# Side-chain requirements of an antibody interface with a DUF1883 protein

The site on this DUF1883 domain-containing protein posed a mixed chemical problem. Glycines and alanines, which offer little beyond backbone, lay among aromatic and aliphatic side chains and a charged arginine, so an antibody Fv had to cover nonpolar surface without stranding polar groups.

Target sequence: MARVKASLKLFGGDTVVVRCSERCHIHLMSENKRLKETQTDILSVQDRDNAWLTVPYTGVWNVLIDSHSQSLEHSISYIAA

Starting Fv: VH: QVQLQESGPGLVKPSETLSLTCTVSGFSASSYAVHWVRQAPGKGLEWLGVILILGLTFYNTPFTSRLTISVDTSKNQFSLKLSSVTAADTAVYYCARNSGGIYDHWGQGTLVTVSS VL: EIVLTQSPDFQSVTPKEKVTITCRASQSIDSYLHWYQQKPDQSPKLLIKHASTLQSGIPSRFSGSGSGTDFTLTINSLEAEDAATYYCQQTDRLPRTFGQGTKLEIK

Co-folded model of the target and the binder:
């Protein structure tokens, strides 16, 4: 089950860095839809213990981590453009 | 306080590589993204690229094959190299610090002329 | 890539009059548009950030408005020192882009 671990106000080009203590699925999802555009605003990596995800545009982005472990340790940071 | 200062040769021959340094003070080069912007004489501003902390780079499409932006955090210096220059690369070159999504500080700019 | 189109390219204005400069984006950039002033032989100076927020130290005669694709910079009572070229710039996406500029001079 994917759970929101952070909500970040990021500018387009900012890069989210996620590290996990074990392999998991990592998603970066735009909180705010861009107008009438229906394209997917989800960036994902599967079965990884780290990810570097560059946001395509400015807004609030949610970091979701999907893991079977309830004891998962993680860190979330970002690099501003 | 916060300052950025571009430096490099004012004259570069066609087909050679333009090399510039942006020396910063009042902040650590390891803590902020620095963008490069140029302006041909009498023309508008053109975004060249950015280096983020940890060394990630993004370049404007026309420059992807010719442009290299780098940083030496121990010297608090950013560098720009543009290969295979022509007269069209004659411009004032600026470095600018991004903070909070805007360029809050700019260098004074340095003119590079490409001429035989 | 976001193209920013400014209007007008050039304007000659009488002191104390109101000046309006527009910037139109090729697709929505929400409010992530900024205005810079550049005087001859100087680096650009930030005036307005995020469409409407006045940068610290900038006179209150400057204001900005708009969101989405249409943005306006207004100078409510022009002063001689406002003769400059004005650029809009977006930070919604990479590559960052600037408008082509609006040159403003005093009659």
């Amino acid at each position: 089950m994917a759970r929101v671990k952070a909500s970040l106000k990021l500018f387009g080009g900012d890069t989210v860095v996620v590290r996990c203590s074990e392999r998991c699925h990592i998603h970066l999802m735009s909180e705010n839809k861009r107008l009438k555009e229906t394209q997917t605003d989800i960036l994902s990596v599967q079965d990884r213990d780290n990810a570097w995800l560059t946001v395509p545009y400015t807004g609030v982005w949610n970091v979701l981590i999907d893991s079977h472990s309830q004891s998962l340790e993680h860190s979330i940071s970002y690099i501003a453009a | 306080q916060v300052q950025l200062q571009e430096s490099g040769p004012g004259l570069v021959k066609p087909s050679e590589t333009l090399s510039l340094t942006c020396t910063v003070s009042g902040f650590s080069a390891s803590s902020y993204a620095v963008h490069w912007v140029r302006q041909a004489p009498g023309k508008g501003l053109e975004w060249l690229g950015v280096i983020l902390i940890l060394g990630l780079t993004f370049y404007n499409t026309p420059f992807t094959s010719r442009l290299t932006i780098s940083v030496d955090t121990s010297k608090n210096q950013f560098s720009l190299k543009l290969s295979s220059v022509t007269a069209a690369d004659t411009a004032v070159y600026y470095c600018a610090r991004n903070s909070g999504g805007i360029y809050d500080h700019w260098g004074q700019g340095t003119l590079v002329t490409v001429s035989s | 890539e976001i193209v920013l189109t400014q209007s007008p390219d050039f304007q000659s204005v009488t002191p104390k009059e109101k000046v309006t400069i527009t910037c139109r984006a090729s697709q929505s950039i929400d409010s992530y548009l900024h205005w810079y002033q550049q005087k001859p032989d100087q680096s650009p100076k930030l005036l307005i950030k995020h469409a409407s927020t006045l940068q610290s130290g900038i006179p209150s005669r400057f204001s900005g408005s708009g969101s989405g694709t249409d943005f306006t910079l207004t100078i409510n009572s022009l002063e001689a020192e406002d003769a400059a070229t004005y650029y809009c710039q977006q930070t919604d996406r990479l590559p960052r882009t600037f408008g082509q500029g609006t040159k403003l001079e005093i009659k």

All structures were computed, and every binding outcome was a prediction from a modelled interface rather than a measurement. Numbering is sequential along each chain, and binder residues are marked heavy or light.

## CDR-L1 and CDR-H1

The first variant carried light S28M/Y32R. Light Ser28 had grazed target Arg34, while light Tyr32 had rested against target Phe11 and Thr58. The predicted call was far worse binding than the start. No reliable pose emerged, although trading an aromatic ring for a cation near target Arg34 may have been unfavorable.

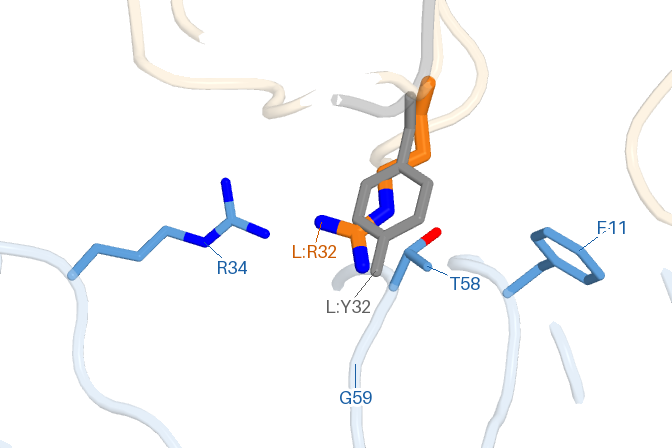
Light Y32R with target Phe11, Arg34, Thr58 and Gly59 (old side chain gray, new orange, target blue). Only one of the repeated predictions is pictured each time, with dashes for its possible hydrogen bonds; some don't hold up in repeat predictions, and the text doesn't count them.

In heavy S28L/A33F, heavy Ser28 had lacked a steady partner, whereas heavy Ala33 had touched Ala81, the last target residue. The pair was a large predicted loss for binding. The complex could not be placed confidently, perhaps because a phenyl ring overfilled space suited to a methyl group.

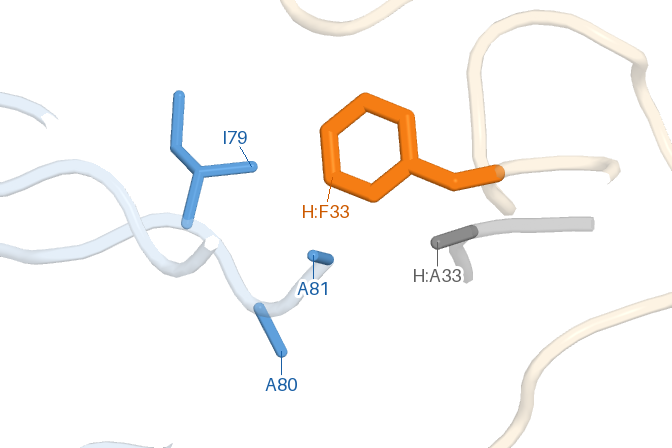
Heavy A33F with target Ile79, Ala80 and Ala81.

## CDR-H2 and the two CDR3 loops

Heavy G100S/light L94V altered a glycine at the edge of target Phe11 and a leucine lying against target Gly13. The model indicated essentially unaltered binding, and the start remained the running best. Heavy Ser100 still only brushed target Phe11, and light Val94 just reached target Gly12 and Gly13. Heavy Phe58 now met target Gly13, possibly compensating for the shorter side chain.

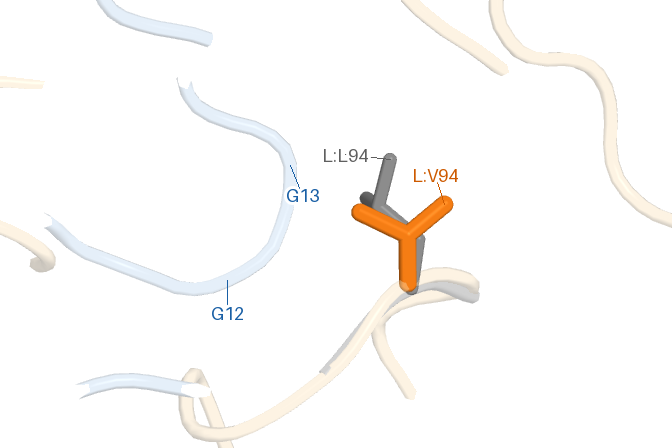
Light L94V with target Gly12 and Gly13.

Heavy L52W/light L94I changed the same light leucine together with heavy Leu52, which had spanned target Ile79, Ala80 and Ala81. For predicted binding, the combination was very harmful. No dependable pose resulted. Crowding by tryptophan seemed plausible, but the isoleucine could not be excluded as a cause.

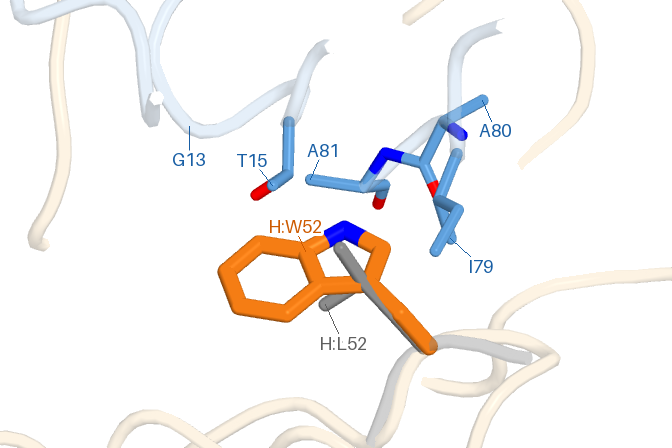
Heavy L52W, overlaid on the earlier pose, with target Gly13, Thr15, Ile79, Ala80 and Ala81.

Heavy L54W/light R93M replaced a leucine contacting target Trp52 and Ile79, and an arginine lying against target Tyr57 near the like-charged target Arg34. Predicted affinity stood below that of the running best, and the new contacts were uncertain. Any relief of repulsion was apparently outweighed by added bulk or lost packing.

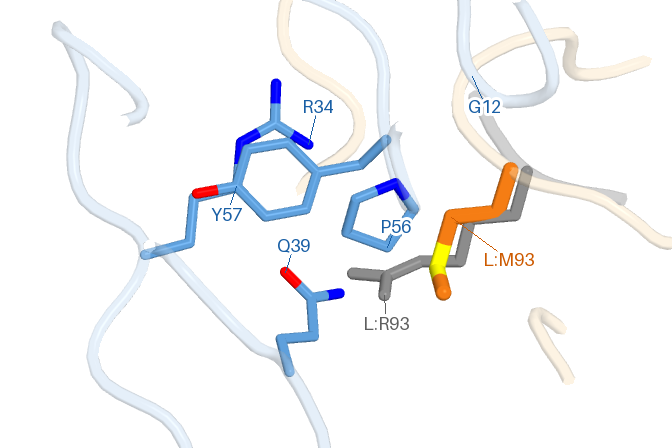
Light R93M with target Gly12, Arg34, Gln39, Pro56 and Tyr57.

Heavy A33M/G101F enlarged the alanine against target Ala81 and a CDR-H3 glycine that had skimmed target Phe11. This variant was predicted to bind far worse and had no well-defined pose. Both variants enlarging heavy Ala33 had now fared badly, suggesting limited room there, though neither isolated that position.

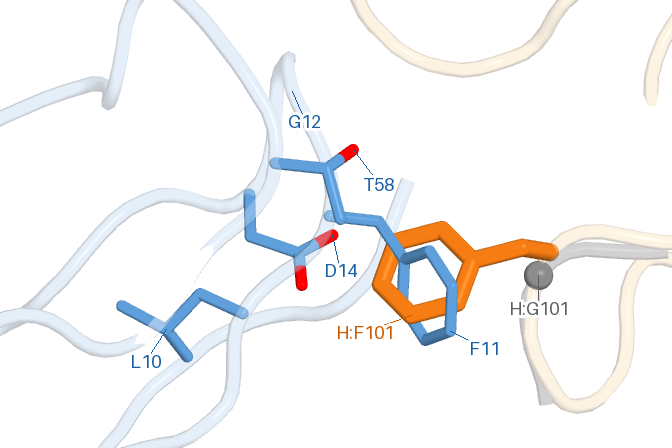
Heavy G101F, overlaid on the earlier pose, with target Leu10, Phe11, Gly12, Asp14 and Thr58.

Heavy I53T/G100S introduced hydroxyls in place of an isoleucine packed against target Ile79 and the glycine near target Phe11. The computed call was better binding, and both replacements entered the running best. Heavy Thr53 and heavy Ser100 touched those respective partners only lightly, while heavy Leu56 gained contact with target Ile79. CDR-H2 may have settled more favorably, but neither replacement could be credited alone.

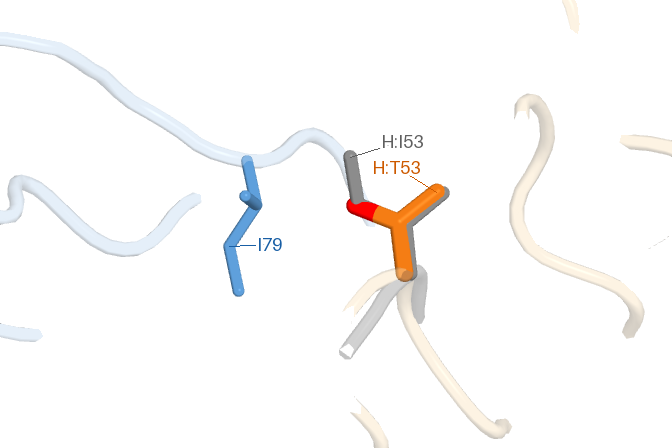
Heavy I53T with target Ile79.

## Contacts with the target backbone

Light Y32H/R96F replaced the tyrosine, now against target Lys9, Phe11 and Thr58, and a CDR-L3 arginine hydrogen-bonded to the backbone of target Gly12. This was a large loss for modelled binding, with no trustworthy pose. Phenylalanine cannot donate that bond and histidine offers less ring surface, so either could have contributed.

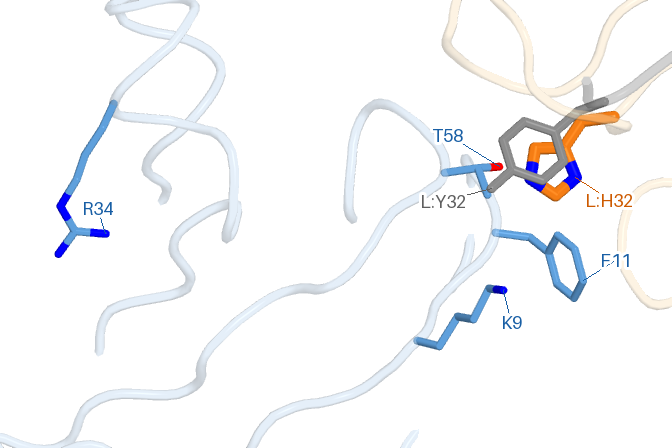
Light Y32H with target Lys9, Phe11, Arg34 and Thr58.

Heavy L54E/light R96Y changed that arginine again, along with the leucine on target Trp52 and Ile79. The model returned severely impaired binding. Yet heavy Glu54 kept both partners, and light Tyr96 preserved the hydrogen bond. Heavy His35 took over packing against target Ala81 from heavy Asn98, heavy Leu56 shifted from target Ile79 to Trp52, and heavy Ser100 closed on target Phe11. These contacts did not explain the loss; a carboxylate on nonpolar surface, or the missing positive charge, might have been responsible.

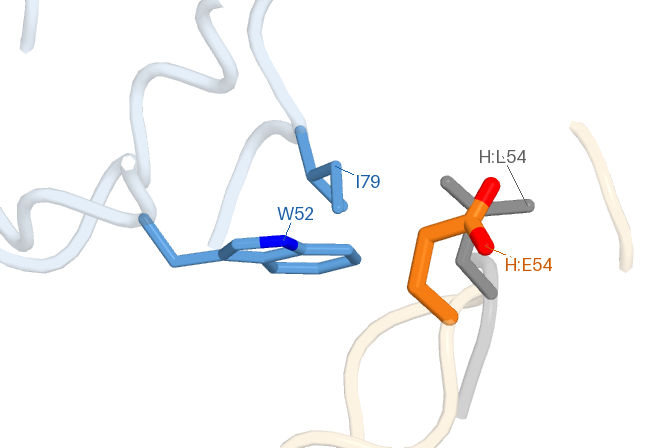
Heavy L54E with target Trp52 and Ile79.

Light D92S replaced a CDR-L3 aspartate that had formed a salt bridge with target Arg34 and hydrogen bonds with target Thr58. For expected binding, this single replacement was very harmful. No pose could be assigned with confidence. Serine retains the backbone groups but not the charge, which implicated the carboxylate.

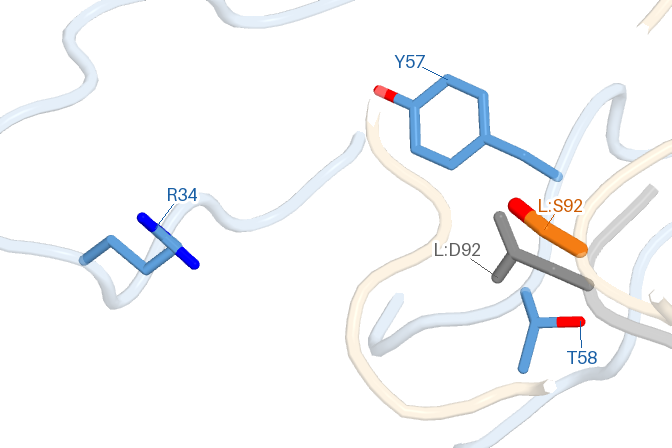
Light D92S with target Arg34, Tyr57 and Thr58.

Heavy N98E altered a CDR-H3 asparagine nestled against target Ala81. Computed affinity stood far below that of the running best, and the geometry was unresolved. The longer, anionic side chain may have crowded the end of the modelled target chain or repelled its carboxylate.

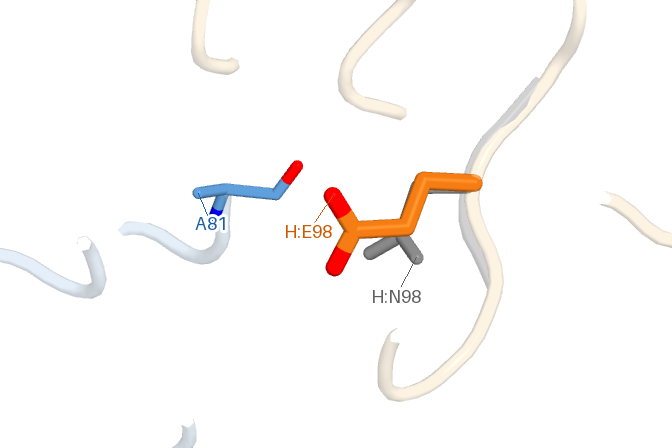
Heavy N98E, overlaid on the earlier pose, with target Ala81.

## The target segment from Phe11 to Gly13

Heavy S100T/light R96S changed the serine bordering target Phe11 and the arginine bonded to target Gly12. The variant was expected to bind much worse, and it gave no reliable pose. Light Ser96 was probably too short to reach the target backbone, although the threonine's effect was not separable.

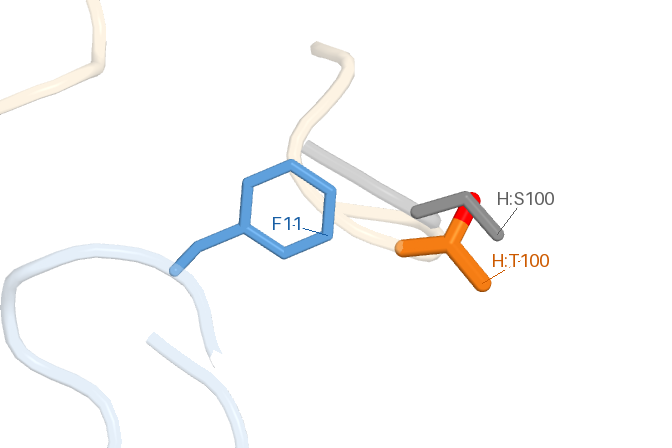
Heavy S100T, overlaid on the earlier pose, with target Phe11.

Heavy S100G/light R96Q altered the same two contacts, restoring the original glycine. The predicted call was far worse binding, again without a settled pose. Every variant lacking light Arg96 had lost heavily despite differing companion replacements, which suggested a need for its reach and charge.

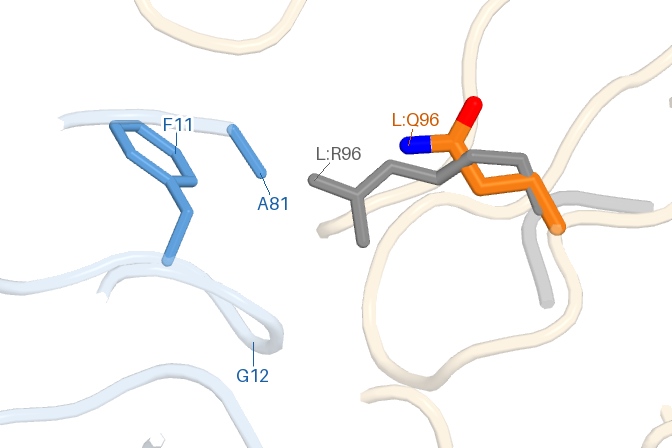
Light R96Q, overlaid on the earlier pose, with target Phe11, Gly12 and Ala81.

Light L94T changed only the leucine covering target Gly13. It was a large predicted loss, and the new contacts could not be established. Since similarly shaped valine had been tolerated alongside heavy G100S, polarity seemed a likelier cause than size.

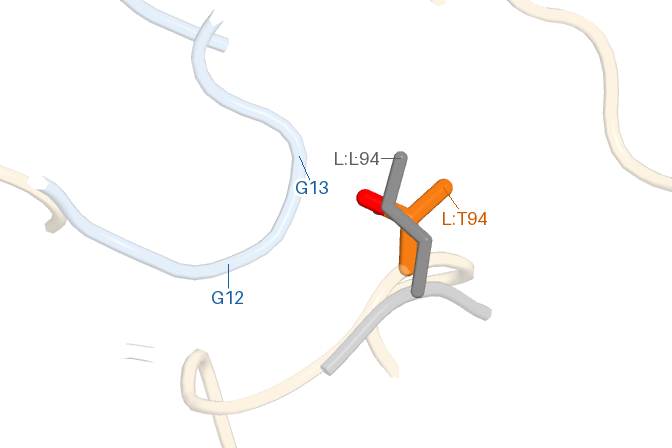
Light L94T with target Gly12 and Gly13.

## Around target Arg34 and Phe11

Heavy S100D/light S28Y replaced serines in marginal contact with target Phe11 and Arg34, respectively. The model indicated improved binding, and both were carried forward. Light Tyr28 lay against target Arg34, heavy Asp100 remained peripheral to target Phe11, and heavy Leu56 moved from target Ile79 to Trp52. Aromatic rings pair well with arginine, a plausible reason for the gain, although the aspartate may have contributed.

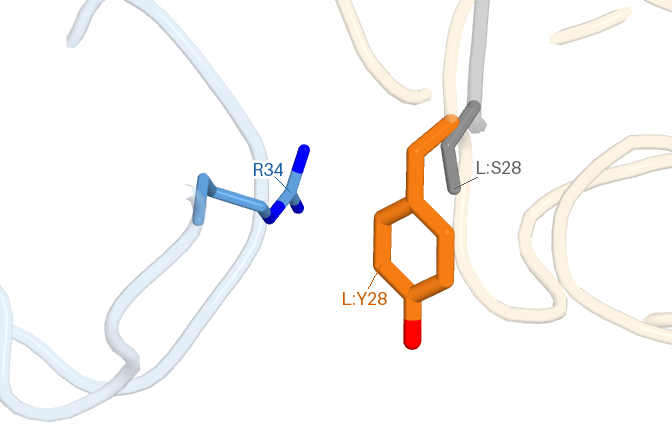
Light S28Y with target Arg34.

Light T91Y replaced a CDR-L3 threonine whose backbone had hydrogen-bonded to target Thr58. For predicted binding, it was beneficial, and it was retained. Light Tyr91 kept that bond and added packing against target Phe11, while heavy Leu56 lost its contact with target Trp52. The ring probably covered nonpolar surface beyond threonine's reach.

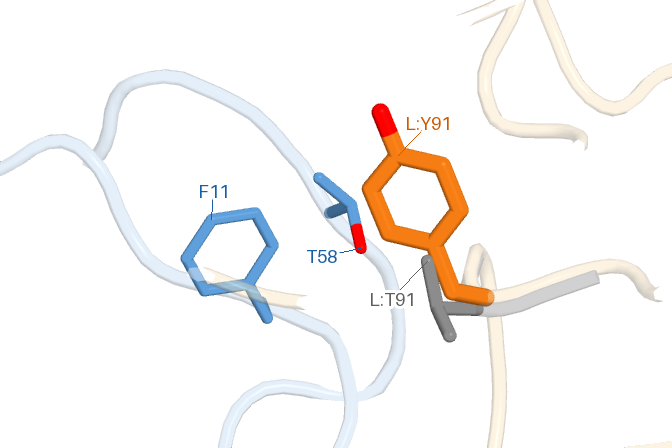
Light T91Y with target Phe11 and Thr58.

## The interface as a whole

The best design combined heavy I53T/G100D with light S28Y/T91Y and was predicted to bind far better than the start.

Final Fv: VH: QVQLQESGPGLVKPSETLSLTCTVSGFSASSYAVHWVRQAPGKGLEWLGVILTLGLTFYNTPFTSRLTISVDTSKNQFSLKLSSVTAADTAVYYCARNSDGIYDHWGQGTLVTVSS VL: EIVLTQSPDFQSVTPKEKVTITCRASQYIDSYLHWYQQKPDQSPKLLIKHASTLQSGIPSRFSGSGSGTDFTLTINSLEAEDAATYYCQQYDRLPRTFGQGTKLEIK

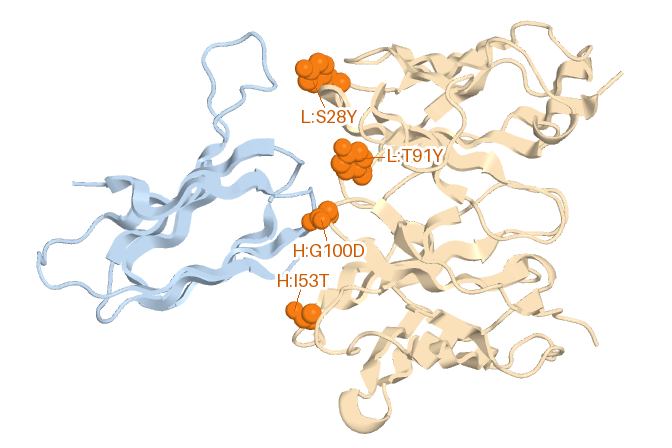
The final complex, with the target pale blue, the binder pale orange and side chains differing from the start as orange spheres.

On the light chain, the predictions favored an aromatic ring at position 91 against target Phe11, a carboxylate at 92 beside target Arg34, and a nonpolar side chain at 94 over target Gly13, each supported by a single replacement. Paired replacements less directly favored light Tyr28 on target Arg34, light Tyr32 on target Thr58, and light Arg96 at the backbone of target Gly12.

On the heavy chain, they favored neutral asparagine over glutamate at 98 and, more tentatively, alanine at 33 and leucines at 52 and 54 around the target's last residues, with small polar or acidic side chains accepted at 100 and threonine at 53. They argued against adding bulk or negative charge around target Ile79 to Ala81, placing a polar group over target Gly13, or removing the charges of light Asp92 and light Arg96.